The target is regulatory protein RecX from the DPANN group of archaea, or possibly one domain of it. Its binding site spans helices and loops, where aromatic side chains lie among charged ones.

Target sequence: MKPKSLLEIADFYRKLGYRGTRLREAIQQDEDYQDILKKRAIELKNKFKITPDEKKRYVLSLDDDYEILAKCKQLEKMNLTKEDTEFIEFIKTQLEFDYRKGMIDRVNQLLKKYGK

Starting nanobody (VHH) sequence: QVQLVESGGGLVQPGGSLRLSCAASGFTFSEHFMSWVRQAPGEGFEWVSSILRSGMTFDGDSAKGRFTTSRDDAKNTLYLQMSNLQPEDTGVYYCATPIGRGTRGGYSSWGQGTQVTVSS

Numbering is sequential along each chain and follows no antibody scheme. All structures and binding effects described here come from computation, not experiment. Mutations are always in the binder, and each mutant is compared with its parent, the best design so far.

## Phe33Met/Leu52Phe

Q: Phe33 in CDR1 lies against target Glu86, Glu89, Phe90 and Thr93, and Leu52 in CDR2 also meets Glu86. What does Phe33Met/Leu52Phe do?

A: Predicted binding is weaker, and the parent stays. The mutant cannot be placed reliably on the target, so its contacts are unknown. Losing the ring at 33 or adding bulk at 52 could be responsible.

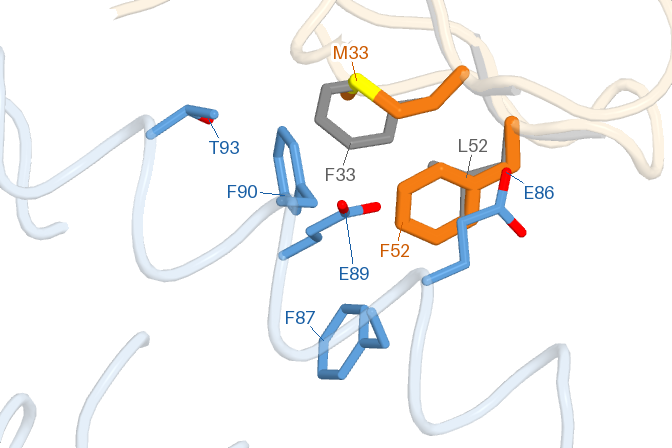
Phe33Met/Leu52Phe overlaid on the parent's pose near target Glu86, Phe87 and Phe90, with old side chains gray, new ones orange and target residues blue. Throughout, dashed lines are the polar contacts of just the one model drawn; the discussion ignores those that don't recur across predictions.

## Arg53Thr/Pro98Arg

Q: Arg53 in CDR2 contacts target Lys82 and Glu86, with a backbone hydrogen bond to the latter. Pro98 in CDR3 grazes target Glu89. How does Arg53Thr/Pro98Arg fare?

A: Predicted affinity increases, and this mutant becomes the parent. Thr53 keeps the backbone bond and adds another hydrogen bond to Glu86, while Arg98 forms a salt bridge with Glu89. The binder shifts, gaining a hydrogen bond from its Tyr107 to target Gln94 and losing one from its Gly105 backbone to target Arg57. Both mutations plausibly suit this acidic helix, but their contributions cannot be separated.

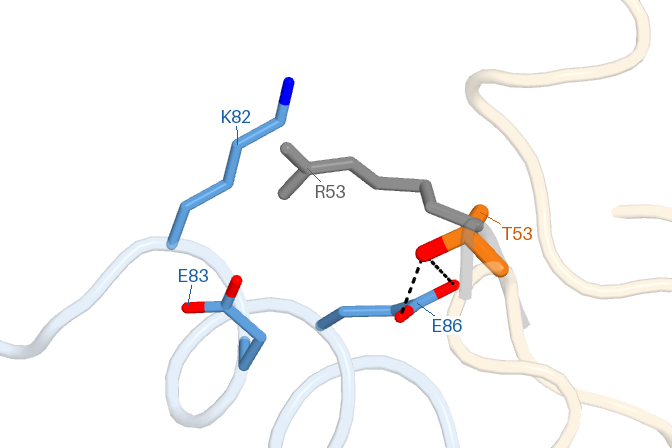
Arg53Thr beside target Lys82, Glu83 and Glu86.

## Gly102Ser/Tyr107Pro

Q: In CDR3, Gly102 has no stable contact, while Tyr107 rests on target Thr93 and Phe97 and hydrogen-bonds to Gln94. What follows from Gly102Ser/Tyr107Pro?

A: Predicted affinity decreases. Ser102 finds no partner, Pro107 only brushes Phe97, and binder Gly106 loses its backbone hydrogen bond to target Glu96. Removing the tyrosine is the likelier cause, and proline may also distort the loop.

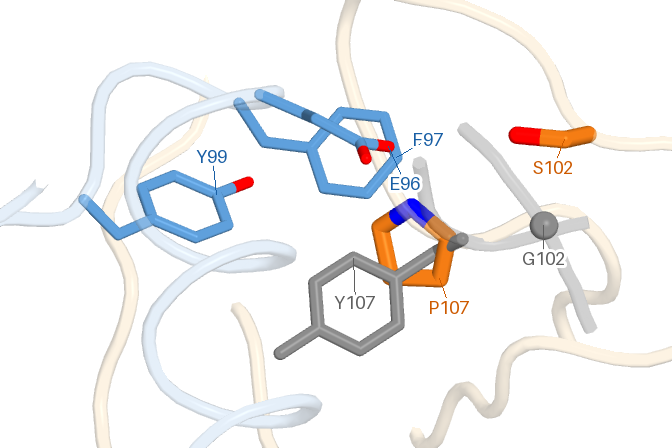
Gly102Ser/Tyr107Pro near target Glu96, Phe97 and Tyr99, with the parent overlaid on the new pose.

## Asp59Tyr/Arg98Asp

Q: Asp59 in CDR2 has no regular partner, and Arg98 pairs with target Glu89. What is the effect of Asp59Tyr/Arg98Asp?

A: The mutant has weaker predicted binding. Neither new residue holds a contact, although binder Ser54 and Asp61 gain packing against target Glu83 and Lys101, respectively. The charge reversal at 98 probably matters most, trading a salt bridge for an acid near an acidic surface.

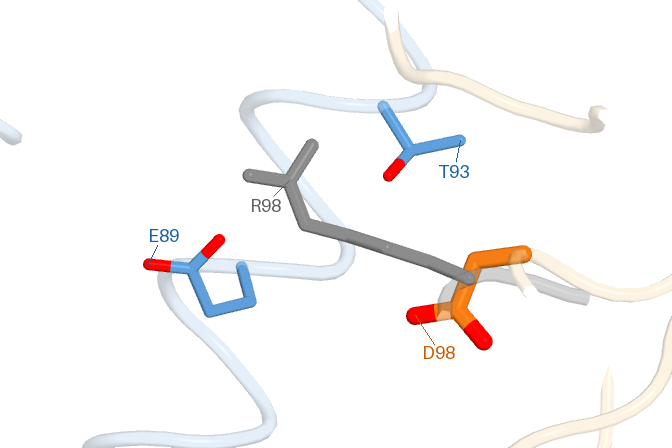
Arg98Asp with target Glu89 and Thr93.

## Phe33Pro/Gly106Ser

Q: Phe33 covers target Glu86, Glu89, Phe90 and Thr93, and Gly106 in CDR3 makes a backbone hydrogen bond to target Glu96. What about Phe33Pro/Gly106Ser?

A: Predicted affinity falls, and no dependable model of the complex emerges. Proline lacks phenylalanine's broad face, and serine allows fewer backbone shapes than glycine, so either could be at fault.

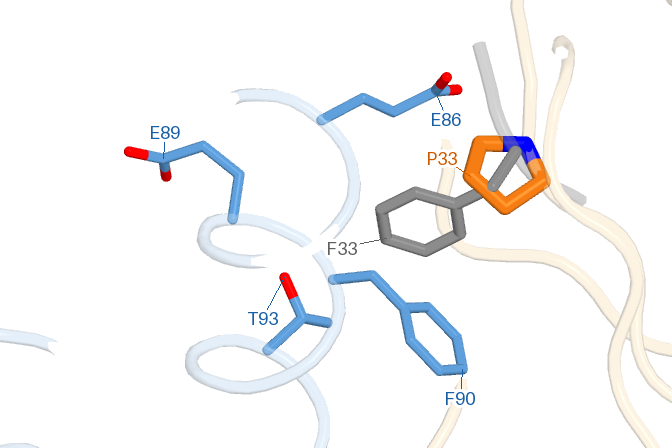
Phe33Pro with target Glu86, Glu89, Phe90 and Thr93.

## Asp59Val

Q: Asp59 makes no lasting contact with the target. Does Asp59Val alter anything?

A: Predicted affinity is about the same, so the parent is kept. Val59 grazes target Tyr99, and binder Trp110 loses contact with target Phe97. The acid at 59 seems dispensable, which supports blaming Arg98Asp earlier, though tyrosine at 59 could behave differently.

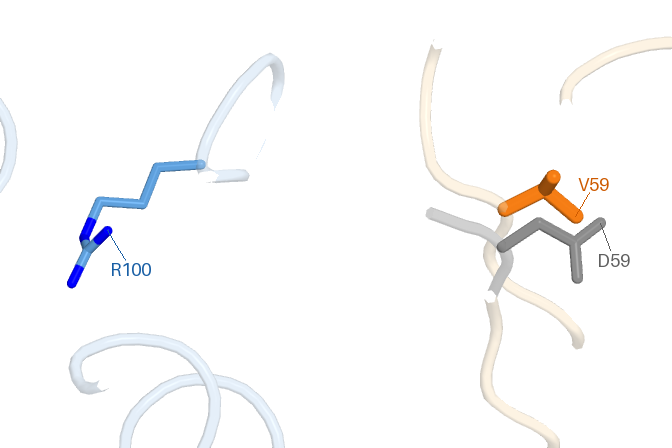
Asp59Val near target Arg100.

## Thr57Ile/Gly105Leu

Q: Thr57 in CDR2 has no stable contact, and Gly105 in CDR3 lightly touches target Arg57 and Glu96. How does Thr57Ile/Gly105Leu compare?

A: Predicted binding is stronger, and both mutations carry forward. Ile57 remains without a partner, whereas Leu105 settles against target Phe97. The binder shifts, its Trp110 leaves Phe97, and its Lys64 and Arg101 approach the like charges of target Lys101 and Arg57, respectively. Hydrophobic packing by Leu105 probably outweighs these costs, though Ile57 may contribute indirectly.

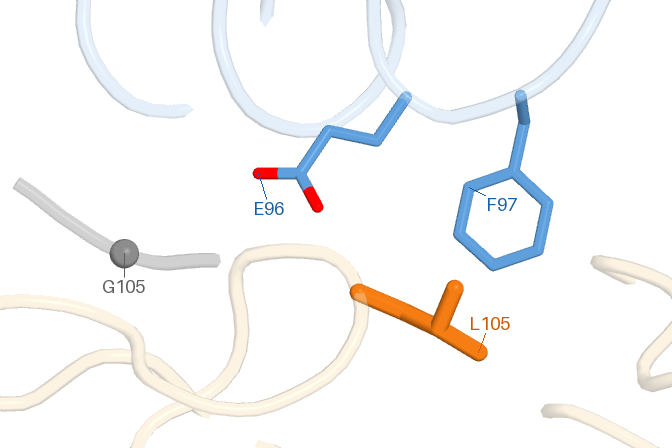
Gly105Leu near target Glu96 and Phe97, with the parent overlaid on the new pose.

## Glu31Ser/Thr53Arg

Q: Glu31 in CDR1 just reaches target Lys82, while Thr53 sits against target Glu86 with backbone and side-chain hydrogen bonds. What happens with Glu31Ser/Thr53Arg?

A: Predicted affinity decreases sharply. Ser31 has no steady partner, and Arg53 keeps the packing and backbone bond but lacks threonine's side-chain bond. That loss may explain the drop, and both mutations also make the binder more positive near Lys82, which could repel it.

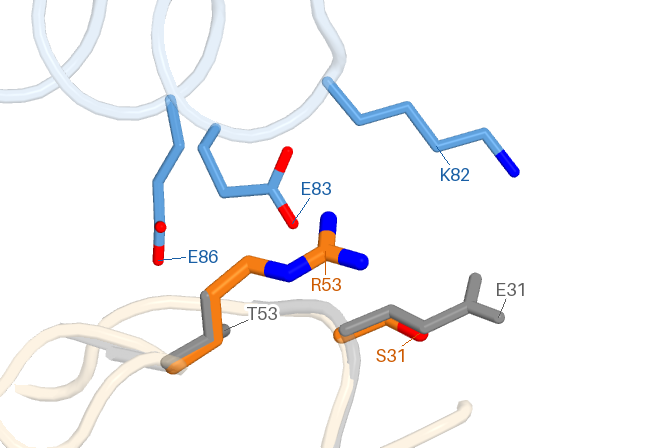
Glu31Ser/Thr53Arg with target Lys82, Glu83 and Glu86.

## Arg98Leu/Leu105Met

Q: In this parent, Arg98 lies near the like charge of target Arg57, and Leu105 leans on target Phe97. What does Arg98Leu/Leu105Met bring?

A: Predicted binding is much weaker. Leu98 only skims target Glu89 and Thr93, Met105 still meets Phe97, and the like-charge approaches of binder Lys64 and Arg101 disappear. These contacts do not explain so large a loss. Perhaps the acidic helix favors a positive charge at 98, or flexible methionine packs less well.

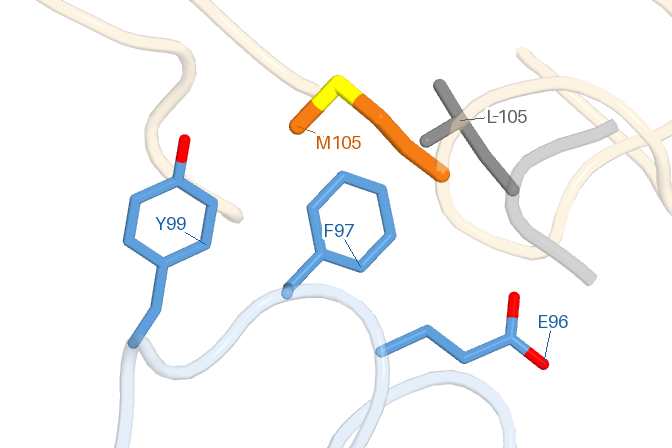
Leu105Met with target Glu96, Phe97 and Tyr99.

## Gly102Tyr

Q: Gly102 now makes glancing contact with target Arg57. What comes of Gly102Tyr?

A: Predicted binding is essentially unchanged, and the parent stays. Tyr102 makes no lasting contact, and binder Arg101 is no longer close to target Arg57. The ring is probably tolerated because it lies outside the interface.

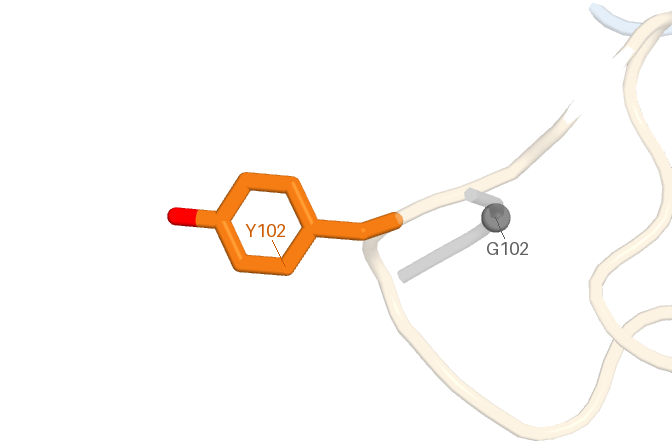
Gly102Tyr, with no target residue near enough to draw.

## Asp59Ser/Tyr107Leu

Q: Asp59 brushes target Tyr99, and Tyr107 lies against target Thr93 and Phe97. How does Asp59Ser/Tyr107Leu do?

A: There is a large decrease in predicted affinity. Ser59 still brushes Tyr99, but Leu107 has no stable contact. Binder Phe33 also loses target Glu89, and binder Trp47 loses target Phe90. Since position 59 tolerates valine, the likelier cause is that leucine cannot fill the tyrosine's place.

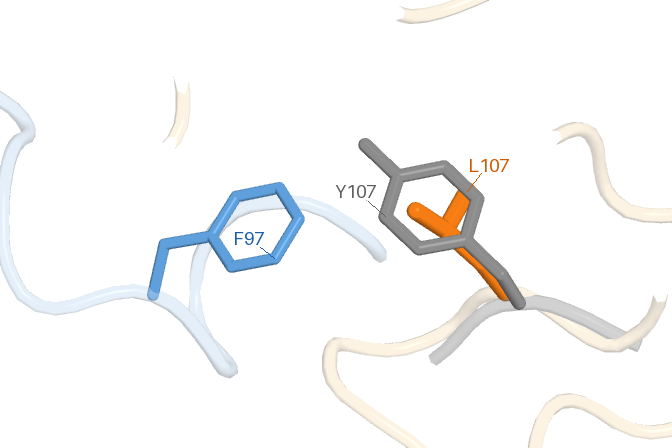
Tyr107Leu near target Phe97, with the parent overlaid on the new pose.

## Phe33Ile

Q: Phe33 contacts target Glu86, Glu89 and Phe90, with a backbone hydrogen bond to Glu86. What does Phe33Ile do?

A: Predicted binding is far weaker, and the mutant has no reliable placement. This lone mutation shows that hydrophobic character is not enough at 33. A flat ring probably fits against the helix in a way that a branched chain cannot.

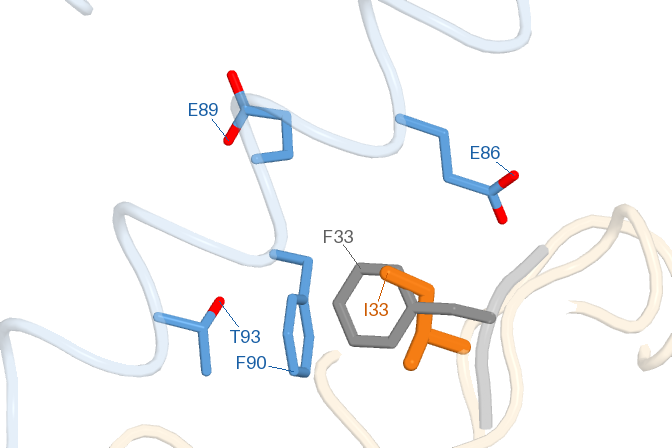
Phe33Ile with target Glu86, Glu89, Phe90 and Thr93.

## Ser50Gly

Q: Ser50 in CDR2 sits against target Phe90. What is the result of Ser50Gly?

A: Predicted affinity increases, making this the new parent. Gly50 has no steady contact, but the binder's framework gains some: Glu43 forms a salt bridge with target Arg22, and Phe45 bonds backbone to backbone with target Thr21. Binder Arg101 no longer nears target Arg57, and binder Gly106 loses its bond to target Glu96. Removing the side chain may let the binder settle differently, although that link is indirect.

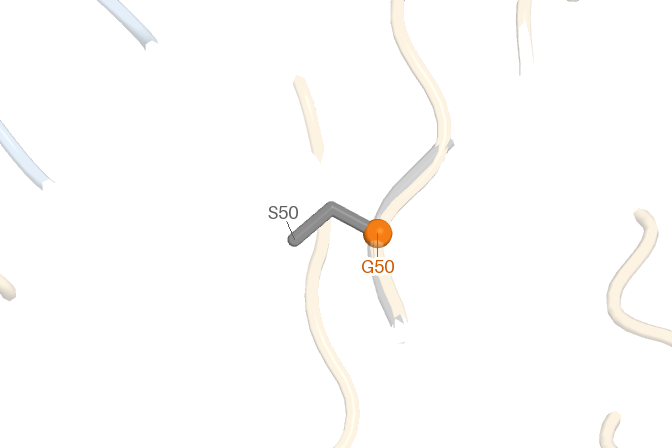
Ser50Gly, with the parent overlaid on the new pose and no target residue near enough to draw.

## Leu105Ile

Q: Leu105 now touches both Thr21 and Phe97 of the target. How does Leu105Ile fare?

A: Predicted affinity drops steeply. Ile105 merely grazes target Glu96, and the framework's salt bridge to Arg22 and backbone pairing with Thr21 on the target are lost. Isoleucine branches closer to the backbone than leucine, so shape appears to matter even at equal size.

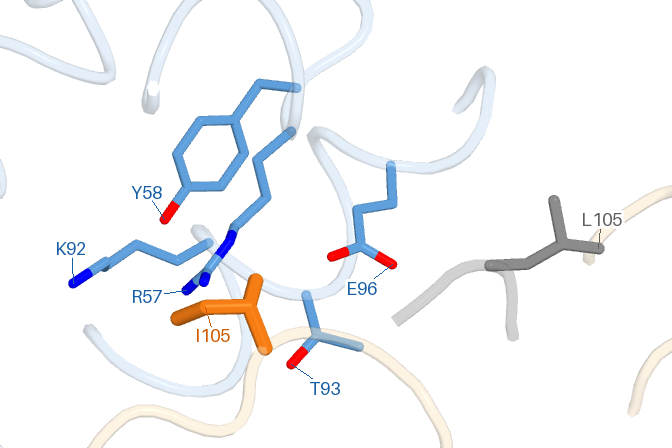
Leu105Ile near target Arg57, Lys92, Thr93 and Glu96, with the parent overlaid on the new pose.

## Tyr107Trp

Q: Tyr107 contacts target Thr93 and Phe97 and hydrogen-bonds to Gln94. What changes with Tyr107Trp?

A: Predicted binding becomes much weaker. Trp107 keeps the packing and reaches target Phe90, but loses the Gln94 bond. The binder shifts: its Trp47 gains target Met103, its Val37 leaves Phe97, and its Phe45 loses the hydrogen bonds to target Thr21. The larger ring seems to push the framework out of position.

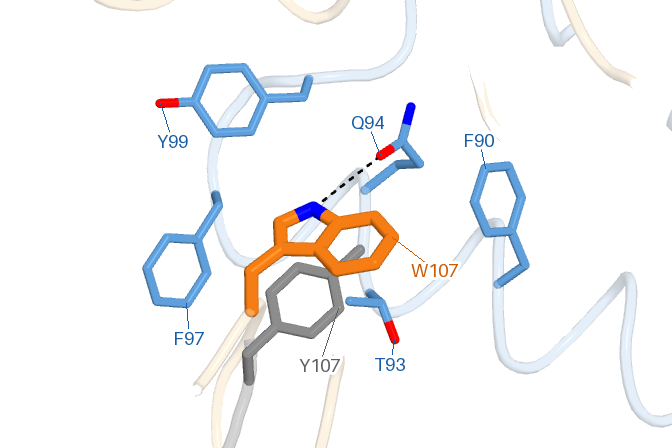
Tyr107Trp among target Phe90, Thr93, Gln94 and Phe97.

## Phe33Leu/Phe58Trp

Q: Phe33 spans target Glu86, Glu89, Phe90 and Thr93, while Phe58 in CDR2 meets target Phe87, Phe90 and Arg106. Where does Phe33Leu/Phe58Trp lead?

A: Predicted affinity decreases. Trp58 keeps the old partners and adds target Tyr99 and Met103, but Leu33 retains only Phe90, and binder Leu105 loses target Thr21. Reduced coverage at 33 is a likely cause, and the effect of Trp58 alone is unknown.

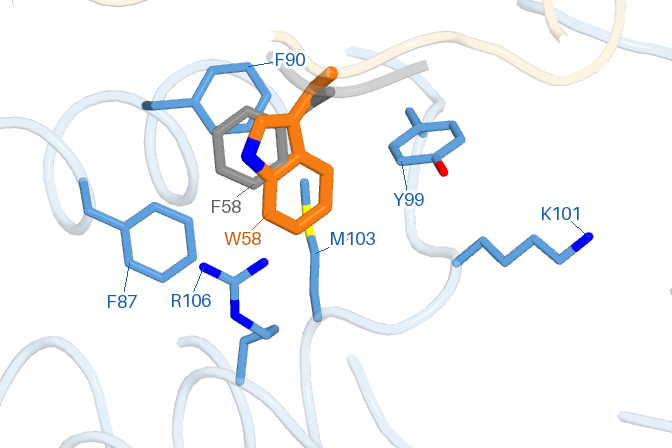
Phe58Trp among target Phe87, Phe90, Tyr99, Met103 and Arg106.

## Phe33Thr

Q: With Phe33 still lying across target Glu86, Glu89, Phe90 and Thr93, what does Phe33Thr do?

A: Predicted binding is far weaker, and the complex cannot be modelled with confidence. Threonine could in principle hydrogen-bond to the glutamates, but is probably too small to replace the ring's packing.

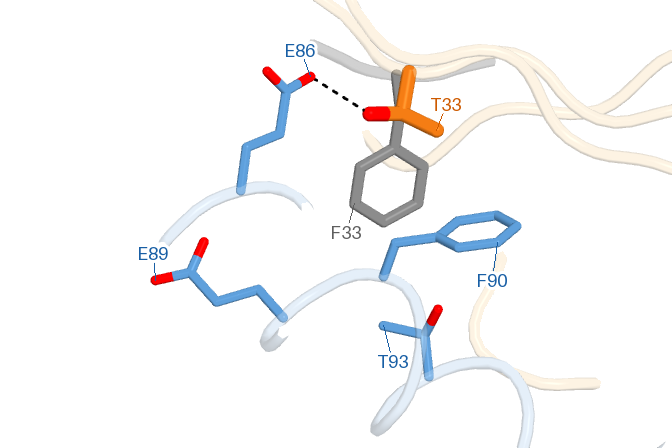
Phe33Thr with target Glu86, Glu89, Phe90 and Thr93.

## Leu105Phe/Gly106Thr

Q: Leu105 rests on target Thr21 and Phe97, and Gly106 skims target Thr93 and Glu96. How does Leu105Phe/Gly106Thr compare?

A: Predicted affinity decreases greatly. Phe105 contacts target Lys92 instead, Thr106 presses on Glu96, and the framework loses its salt bridge to target Arg22 and backbone pairing with Thr21. Added bulk at either position may redirect CDR3.

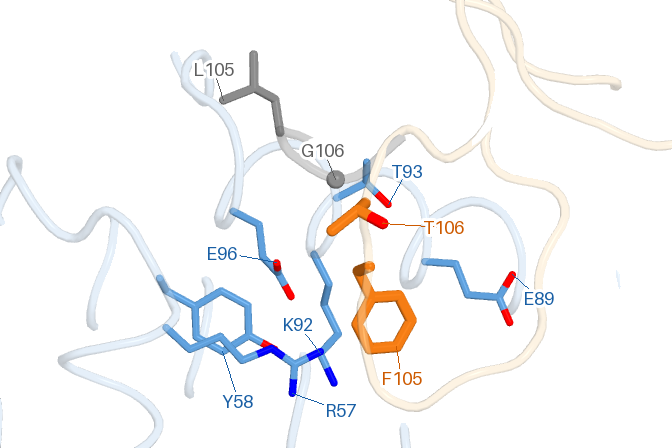
Leu105Phe/Gly106Thr near target Lys92, Thr93 and Glu96, with the parent overlaid on the new pose.

## What the predictions favor

The best design carries Ser50Gly/Arg53Thr/Thr57Ile/Pro98Arg/Gly105Leu. Its predicted binding is far stronger than that of the starting nanobody, and its interface is modelled with confidence.

Final sequence: QVQLVESGGGLVQPGGSLRLSCAASGFTFSEHFMSWVRQAPGEGFEWVSGILTSGMIFDGDSAKGRFTTSRDDAKNTLYLQMSNLQPEDTGVYYCATRIGRGTRLGYSSWGQGTQVTVSS

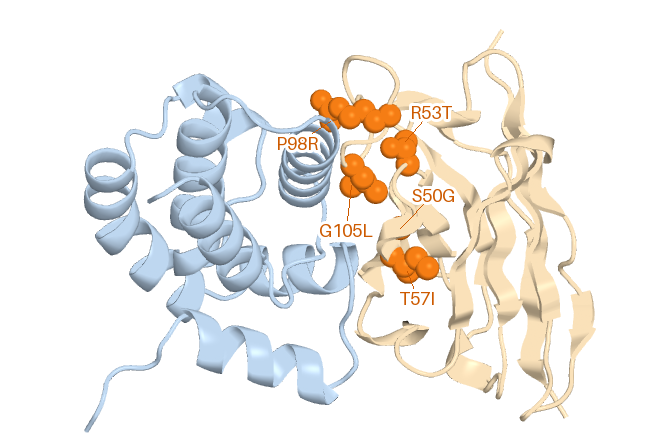
The final complex, with the target pale blue, the binder pale orange and side chains that differ from the start as orange spheres.

The predictions favor closely fitted cover for the target's aromatic patch. Binder Phe33 lies across the helix around target Phe90, Tyr107 combines packing on target Phe97 with a hydrogen bond to target Gln94, and Leu105 spans target Thr21 and Phe97. Binder Val37, Phe45, Trp47, Leu52 and Phe58 complete this surface, and glycine is preferred to serine at 50.

Around the patch, the models favor matching polar groups: binder Thr53 hydrogen-bonds to target Glu86, and binder Arg98 forms salt bridges with target Glu89 and Glu96, though neither is tested alone. Framework Glu43, Glu46 and Asp61 pair with target Arg22, Arg19 and Lys101, respectively.

Binder positions 59 and 102 appear tolerant but show no gain. The predictions argue against removing the ring at 33, returning arginine to 53, giving up the positive charge at 98, or exchanging Leu105 or Tyr107 even for close chemical relatives.